# Swapping side chains in a minibinder against phosphoglycerate mutase

The target was a bacterial phosphoglycerate mutase.

Target sequence: MTVWFVTHAEPVVDPTVPIGSWGLSPVGRARAGAWRAPVSCPVVSSTERKAVETAELVAGGRPVDQDPALGEIDRSATGYLPFDEFDALVDAFFARPTESVRGWERAVDAQDRIVTAVRSHAGAGDVVLVSHGAVGALLRASLSGEPIARTAEQPGMGSVLTLDPVSWRATSGWQRLPLPA

Starting binder sequence: MFTEEEYRERKRRNAARQKRLEEKYPEIFPGGTDASVEDLQRLQNEHEDEMSEDDKDLLDYVFSLY

Co-folded model of the target and the binder:
């Protein structure tokens, strides 16, 4: 049994719609369209448009189910923040995992949610799960038995981590989805 | 996984890259990282396809926060 945990690819930045409604950019679509799991298996996505679109491309026309438990950390308490302020708050989120920083979901709660979601989807065999960067870092900490830390983050949007859900171990590091020439 | 030192080096490298982007696109980044969502949309639409791989890595980091 293998789980391919895929993070959404690059979205189009669109100030006229909520962040959850951002679709993929041309670069994001190219990256997501260039990768497939090595075996045919179900694809399950979180509910945000960028994740659904990534999942549809990865699935190559196969059906894609959605599960809100695969969602990103809940940051709705702050809305849009300038880059430096947001980056510092993400550092605080990982550094203080038992606290709700600025009203965000606690890192320990988000970790429990993503671990539970991954385990629930892995019971029927091989699966691709399309999700998000911060919960991906939390998942990786669980798979390694290490404390929650931002050092577990993906190298960039549109990455894949493979894991064995029976042994609860990562079987790869993060790999960037390929960008065709 | 990044080691702690690798992670700090990534942050230092990104700070230096940010400074270079401010020089290249002062109309996008007039006050450093105070860019609005509209400024980021403009950066993506007008410049992403011409950026070096090093500059694209910074853009990917910035966009991953949203």
């Amino acid at each position: 049994m293998t789980v391919w945990f895929v993070t959404h690819a690059e979205p189009v930045v669109d100030p006229t719609v909520p962040i959850g409604s951002w679709g993929l950019s041309p670069v994001g679509r190219a990256r997501a369209g260039a990768w497939r799991a090595p075996v045919s298996c179900p694809v399950v996505s979180s509910t945000e448009r960028k994740a659904v679109e990534t999942a549809e491309l990865v699935a190559g026309g196969r059906p894609v189910d959605q599960d809100p438990a695969l969602g990103e950390i809940d940051r709705s308490a702050t809305g849009y923040l300038p880059f430096d302020e947001f980056d510092a708050l993400v550092d605080a989120f990982f550094a203080r995992p038992t606290e709700s920083v600025r009203g965000w979901e606690r890192a320990v709660d988000a970790q429990d949610r993503i671990v539970t979601a991954v385990r629930s989807h892995a019971g029927a065999g091989d699966v691709v799960l399309v999700s998000h960067g911060a919960v991906g870092a939390l998942l990786r900490a669980s798979l390694s038995g290490e404390p929650i830390a931002r050092t577990a983050e993906q190298p960039g949007m549109g990455s894949v981590l493979t894991l064995d859900p029976v042994s609860w171990r990562a079987t790869s590091g993060w790999q960037r989805l390929p960008l065709p020439a | 996984m990044f080691t702690e030192e690798e992670y700090r080096e990534r942050k230092r490298r990104n700070a230096a890259r940010q400074k270079r982007l401010e020089e290249k696109y002062p109309e996008i980044f007039p006050g450093g990282t105070d860019a609005s969502v509209e400024d980021l949309q403009r950066l993506q639409n007008e410049h992403e396809d011409e950026m070096s791989e090093d500059d694209k890595d910074l853009l990917d980091y910035v966009f991953s926060l949203y």

All structures and binding outcomes described here were predicted by computation, and none was measured experimentally.

## 1. Positions 11, 41 and 44

The first mutant combined K to Y at position 11 with Q to L at positions 41 and 44. Binder K11 had formed salt bridges with target D87 and D91, close to R150. Both glutamines had hydrogen-bonded to the backbone of target V13, and Q44 also to target E10 and the P11 backbone.

Predicted binding was far weaker than for the starting design, which was retained. The mutant could not be placed reliably on the target. Leucine side chains cannot hydrogen-bond and tyrosine lacks lysine's charge, so any of the swaps could have contributed.

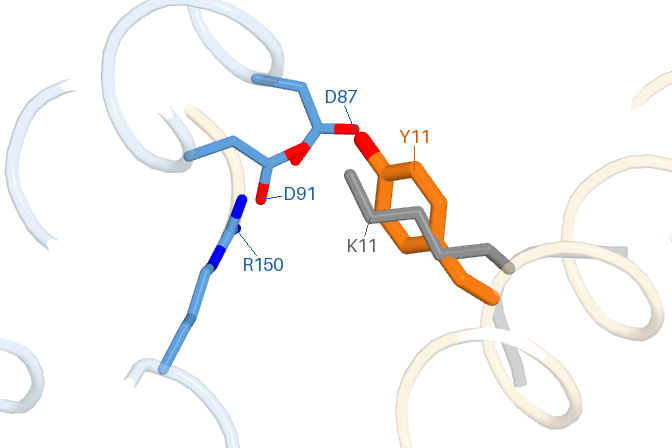
K to Y at position 11, overlaid on the earlier pose, with the old side chain gray, the new one orange and target D87, D91 and R150 blue. Each close-up shows one of several predicted models, with close polar atoms joined by dashes; the text follows the consensus of the predictions, so the two can differ.

## 2. Position 60

The swap of D to W at position 60 replaced an aspartate in the binder's third helix that had touched target G156, hydrogen-bonded to the M157 backbone and paired with R176.

This mutant was a poorer predicted binder than the start and was dropped. W60 lay against target E10 instead, while binder Q44 and F63 lost contacts with that glutamate. Added bulk apparently could not replace the aspartate's polar interactions.

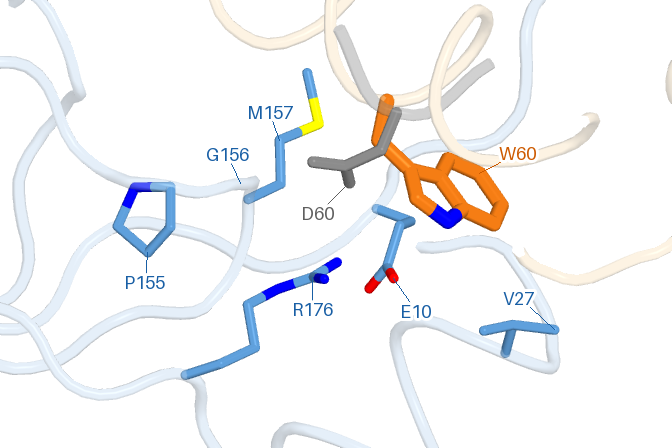
D to W at position 60, with target E10, G156, M157 and R176.

## 3. Position 36

Next came S to I at position 36, a binder loop site where serine had only grazed target Y80.

The mutant was predicted to bind better and became the best design so far. I36 rested on target F83, although binder A35 lost its backbone hydrogen bond to target Y80. Covering the aromatic ring with a nonpolar side chain probably outweighed the loss.

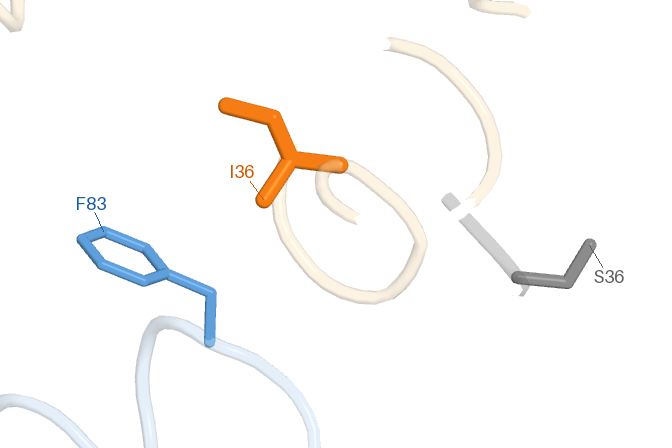
S to I at position 36 beside target F83, with the old binder overlaid on the new pose.

## 4. Position 40

In the binder's second helix, L to F at position 40 replaced a leucine with no consistent target contact.

Predicted binding was stronger, and the swap was kept. F40 reached target F83, which also gained a backbone hydrogen bond with binder A35, while binder I36 eased away from it. The larger ring likely spanned a gap that leucine could not.

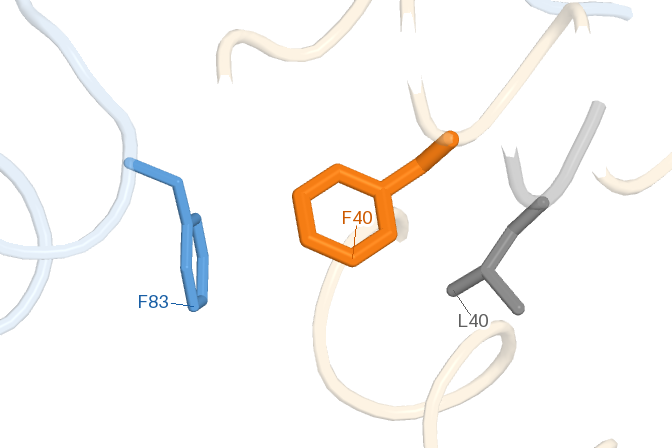
L to F at position 40, with target F83.

## 5. Position 7

This mutant carried Y to W at position 7, in the first helix. The tyrosine had hydrogen-bonded to target D91 and R150 and lain against R150 and T151.

Predicted binding was about level with the best design so far, so tyrosine stayed. W7 covered target R150, T151 and E153, but the hydrogen bonds disappeared, as did the salt bridge from binder R10 to target E153. Broader packing seemed to balance the polar losses.

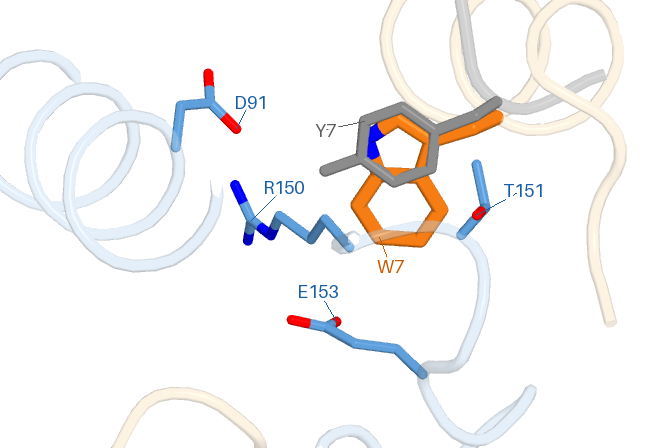
Y to W at position 7, with target D91, R150, T151 and E153.

## 6. Position 35

The swap of A to Q at position 35 altered a loop residue whose backbone had hydrogen-bonded to that of target F83.

The mutant was predicted to bind far worse and was discarded. No dependable model of the complex emerged. A long polar side chain may have disturbed the loop's close approach, but there were no contacts to confirm this.

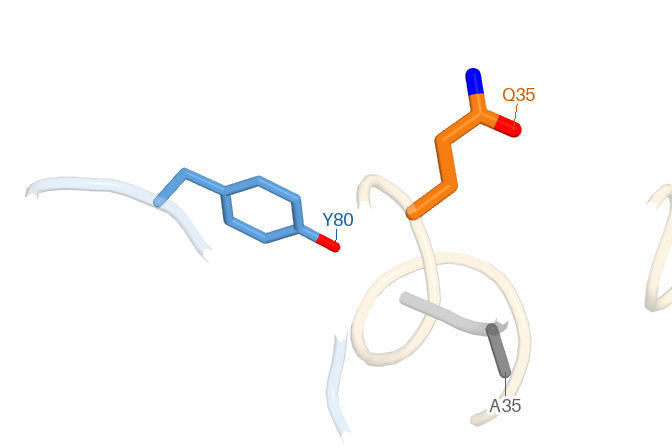
A to Q at position 35, overlaid on the earlier pose, with target Y80.

## 7. Position 44

In the second helix, Q to K at position 44 replaced a glutamine that by now only brushed target E10.

The result was a better predicted binder, and K44 joined I36 and F40 in the best design so far. The lysine formed a salt bridge with target E10, and binder Q41 gained contact with target V12. A long, positively charged side chain probably suited this acidic spot better than a neutral amide.

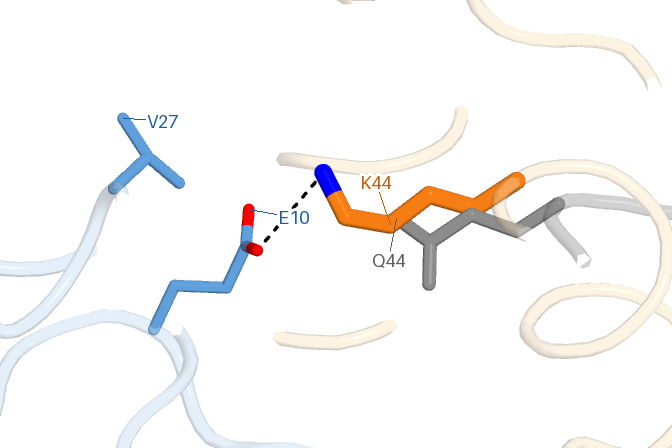
Q to K at position 44, with target E10 and V27.

## 8. Positions 1, 59 and 61

Three swaps came together: M to L at position 1, L to A at position 59 and Y to W at position 61. M1 had rested on target R140 and A152, and L59 had skimmed target M157. Y61 had lain against target F83 and D87, hydrogen-bonding to D87 and R150.

Predicted binding was far weaker, and none was kept. W61 preserved the packing without the hydrogen bonds, L1 made only glancing contact, and A59 made none that lasted. Binder F40 also left target F83. These losses may have added up, but their shares could not be separated.

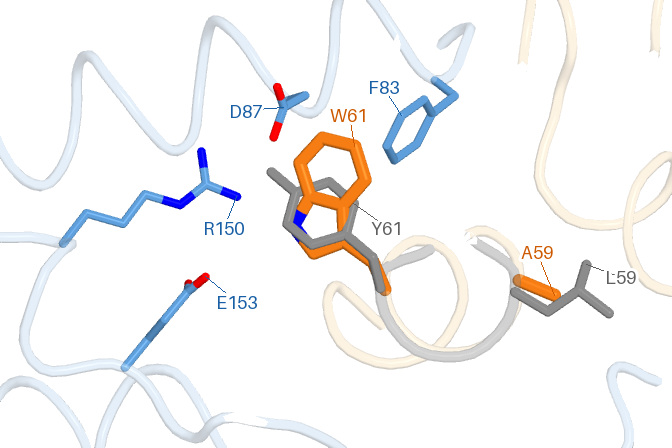
Y to W at position 61 and L to A at position 59, with target F83, D87, R150 and E153.

## 9. Position 7

Y to W at position 7 was tried again, now in the binder carrying K44. Here the tyrosine had touched target R150 and T151, with a hydrogen bond to R150.

The mutant was predicted to bind about as well as the best design so far and was not adopted. W7 again extended to target E153, which lost its contacts with binder F2 and R10. The exchange appeared to be an even one.

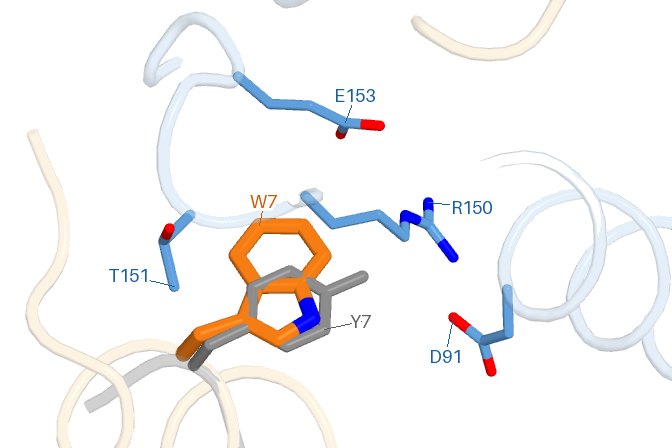
Y to W at position 7, among target D91, R150, T151 and E153.

## 10. Positions 2, 4 and 38

This mutant joined F to Q at position 2, E to P at position 4 and E to D at position 38. F2 had lain on target T151 and E153, sharing a backbone hydrogen bond with T151. E4 had scarcely reached target T151, while E38 had touched target P15 and hydrogen-bonded to Y80.

It was a poorer predicted binder and was set aside. Binder P4 and D38 kept their predecessors' contacts, whereas Q2 held on to target T151 but lost E153. Losing the aromatic ring was one plausible cause, and proline's restriction of the first helix was another.

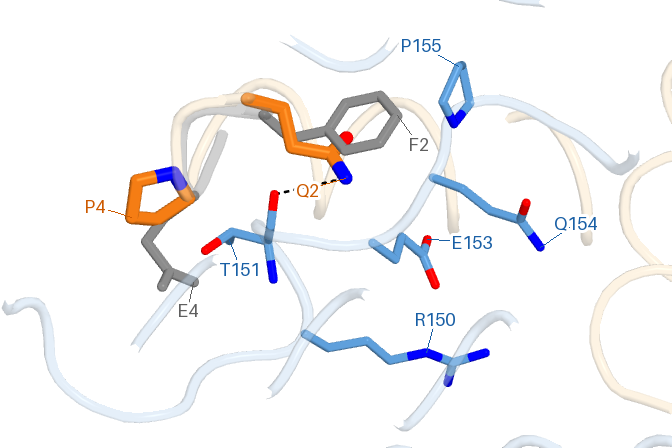
F to Q at position 2 and E to P at position 4, with target R150, T151, E153, Q154 and P155.

## 11. Position 35

With A to W at position 35, a large ring replaced the methyl group of the alanine whose backbone had bonded to target F83.

Predicted binding was weaker, so alanine remained. W35 kept the backbone bond but added no packing. Binder Q18 lost a hydrogen bond to target D84, and binder Y66 lost contact with target F83, suggesting that the bulk unsettled other parts of the interface.

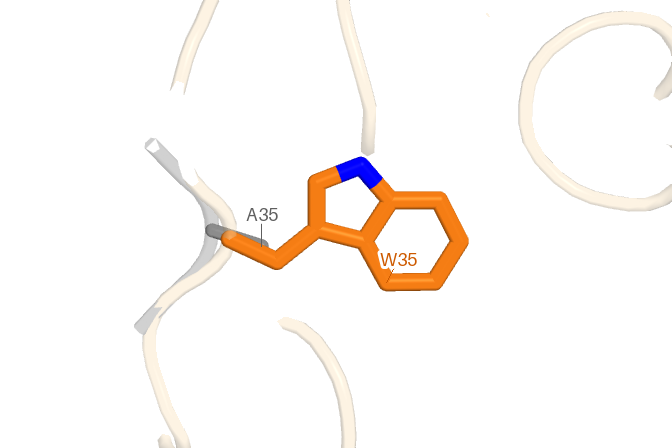
A to W at position 35, with no target residue near enough to draw.

## 12. Position 63

In the third helix, F to K at position 63 removed a ring that had nestled against target E10, V13 and M157.

This mutant was predicted to bind far worse and was rejected. Its placement on the target was too uncertain to assign contacts. Although lysine might have paired with target E10, the site probably needed a broad nonpolar surface against V13 and M157.

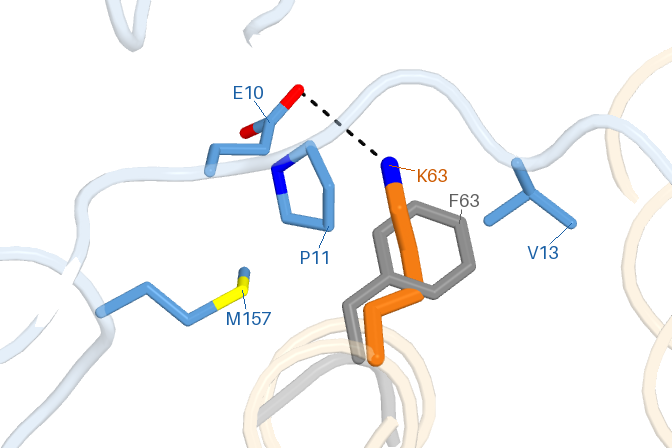
F to K at position 63, with target E10, P11, V13 and M157.

## 13. Positions 7, 31 and 51

Here Y to W at position 7 came with G to A at position 31 and M to L at position 51. Y7 had contacted target R150 and T151, while neither binder loop residue had a regular partner on the target.

Predicted binding was stronger, and all three swaps entered the best design so far. W7 spread across target R150, T151 and E153, while A31 and L51 stayed off the interface. Binder Q18 gained packing against target F83, and binder D60 against target G156. Since tryptophan alone had made little difference, the loop swaps or the combination presumably mattered, perhaps by steadying the fold. The contacts did not settle this.

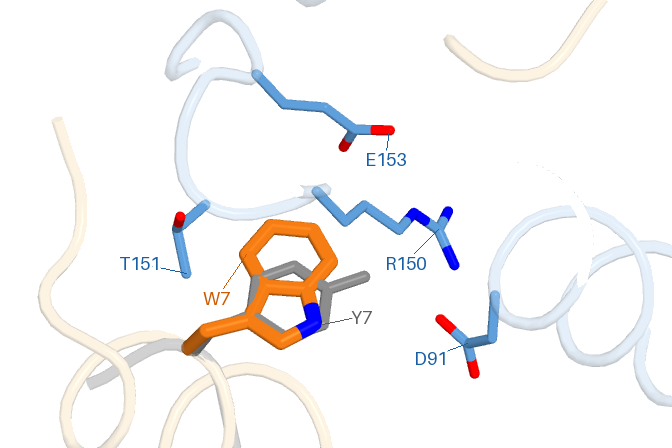
Y to W at position 7, beside target D91, R150, T151 and E153.

## 14. Position 61

The swap of Y to N at position 61 shortened a side chain that had leaned on target F83 and D87 and hydrogen-bonded to D87 and R150.

The mutant was a poorer predicted binder, so tyrosine was retained. N61 made no lasting target contact. Asparagine can hydrogen-bond, but it was probably too short to reach these partners, and it offered no ring for packing.

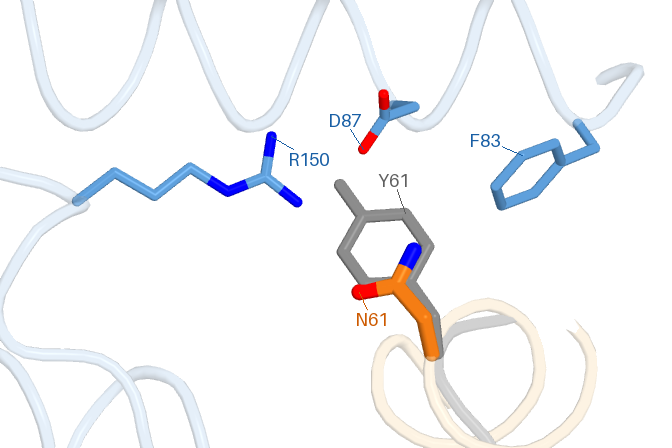
Y to N at position 61, with target F83, D87 and R150.

## 15. Position 35

The next swap was A to V at position 35, where the binder's backbone had paired with that of target F83.

Predicted binding was essentially unchanged, and the best design so far kept alanine. V35 preserved the backbone bond. The loop seemed to tolerate compact side chains, although size alone could not explain why glutamine had fared worse than tryptophan.

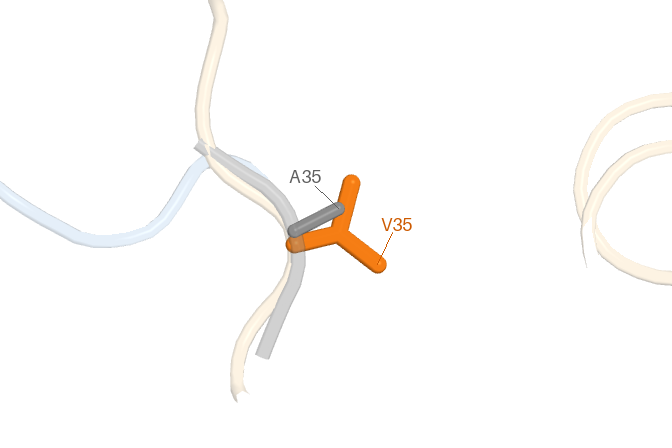
A to V at position 35, with no target residue close enough to show.

## 16. Positions 7, 36 and 38

This mutant combined W to Y at position 7, I to T at position 36 and E to S at position 38. W7 had covered target R150, T151 and E153, and I36 had lightly brushed target P82 and F83. E38 had touched target P15 and hydrogen-bonded to Y80.

It was predicted to bind about equally well and was not carried forward. Y7 regained hydrogen bonds to target D91 and R150, and T36 remained peripheral. S38 kept only target P15, and binder F40 lost target F83. Gains may have offset losses, or each swap may have mattered little.

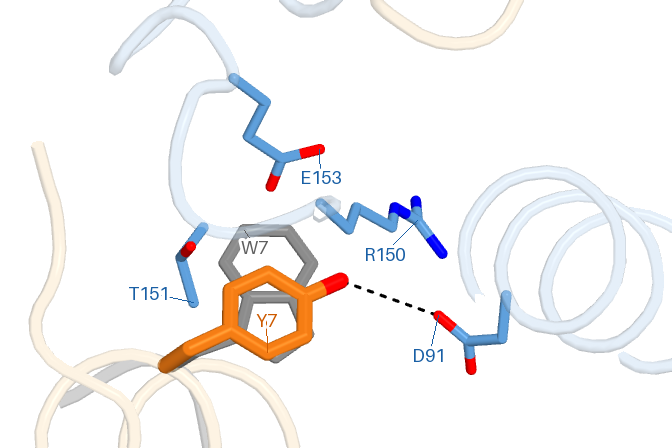
W to Y at position 7, with target D91, R150, T151 and E153.

## 17. Positions 1, 2 and 35

M to A at position 1 and F to N at position 2 accompanied A to W at position 35. M1 had touched target R140 and A152, while F2 and A35 had made backbone hydrogen bonds with target T151 and F83, respectively.

Predicted binding was far weaker, and the swaps were dropped. Binder A1 and N2 no longer held the target. W35 kept its backbone bond and now lay on target F83, which binder F40 had left. W35 alone had cost less in an earlier design, so releasing the binder's N-terminus likely added to the damage.

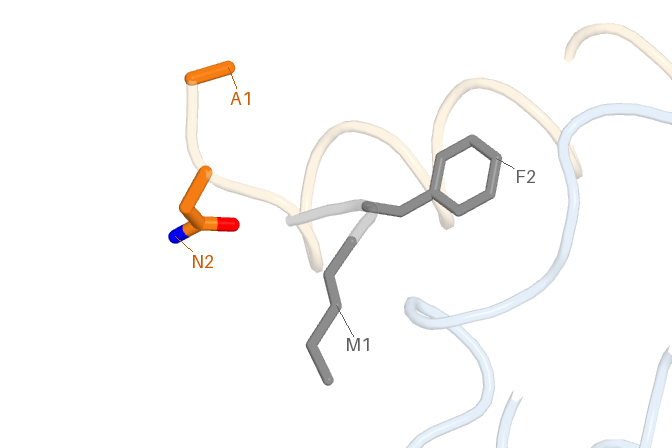
M to A at position 1 and F to N at position 2, with the old binder overlaid on the new pose and no target residue near enough to draw.

## The resulting design and what the predictions favored

Mutant 13 was the best overall and was predicted to bind far better than the start. It carried W7, A31, I36, F40, K44 and L51, and its interface was modelled with confidence.

Final binder sequence: MFTEEEWRERKRRNAARQKRLEEKYPEIFPAGTDAIVEDFQRLKNEHEDELSEDDKDLLDYVFSLY

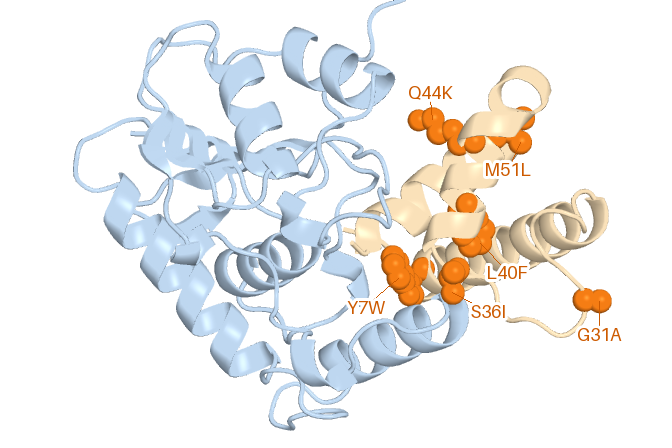
The whole final complex, with the target pale blue, the binder pale orange and the side chains that differ from the start as orange spheres.

The predictions favored nonpolar cover for target F83, supplied by binder F40, Y61, V62 and L65, and an aromatic ring at binder position 63 against target V13 and M157. Tyrosine suited position 61, probably because it offered both packing and hydrogen bonds. Around these contacts, the favored designs matched charges: binder K44 with target E10, binder D60 with target R176, and binder K11 with target D87 and D91.

Near target R150 and T151, binder position 7 accepted either tyrosine or tryptophan. Large nonpolar residues appeared useful at positions 1 and 2, as did Q41 against the target backbone, although these positions, like K11, were changed only alongside others. Position 35 did best with compact alanine or valine.

The swaps predicted to weaken binding on their own were glutamine or tryptophan at binder position 35, tryptophan at 60, asparagine at 61 and lysine at 63. A new ring or charge was favored where it reached a partner that the old side chain had largely missed, as at positions 40 and 44.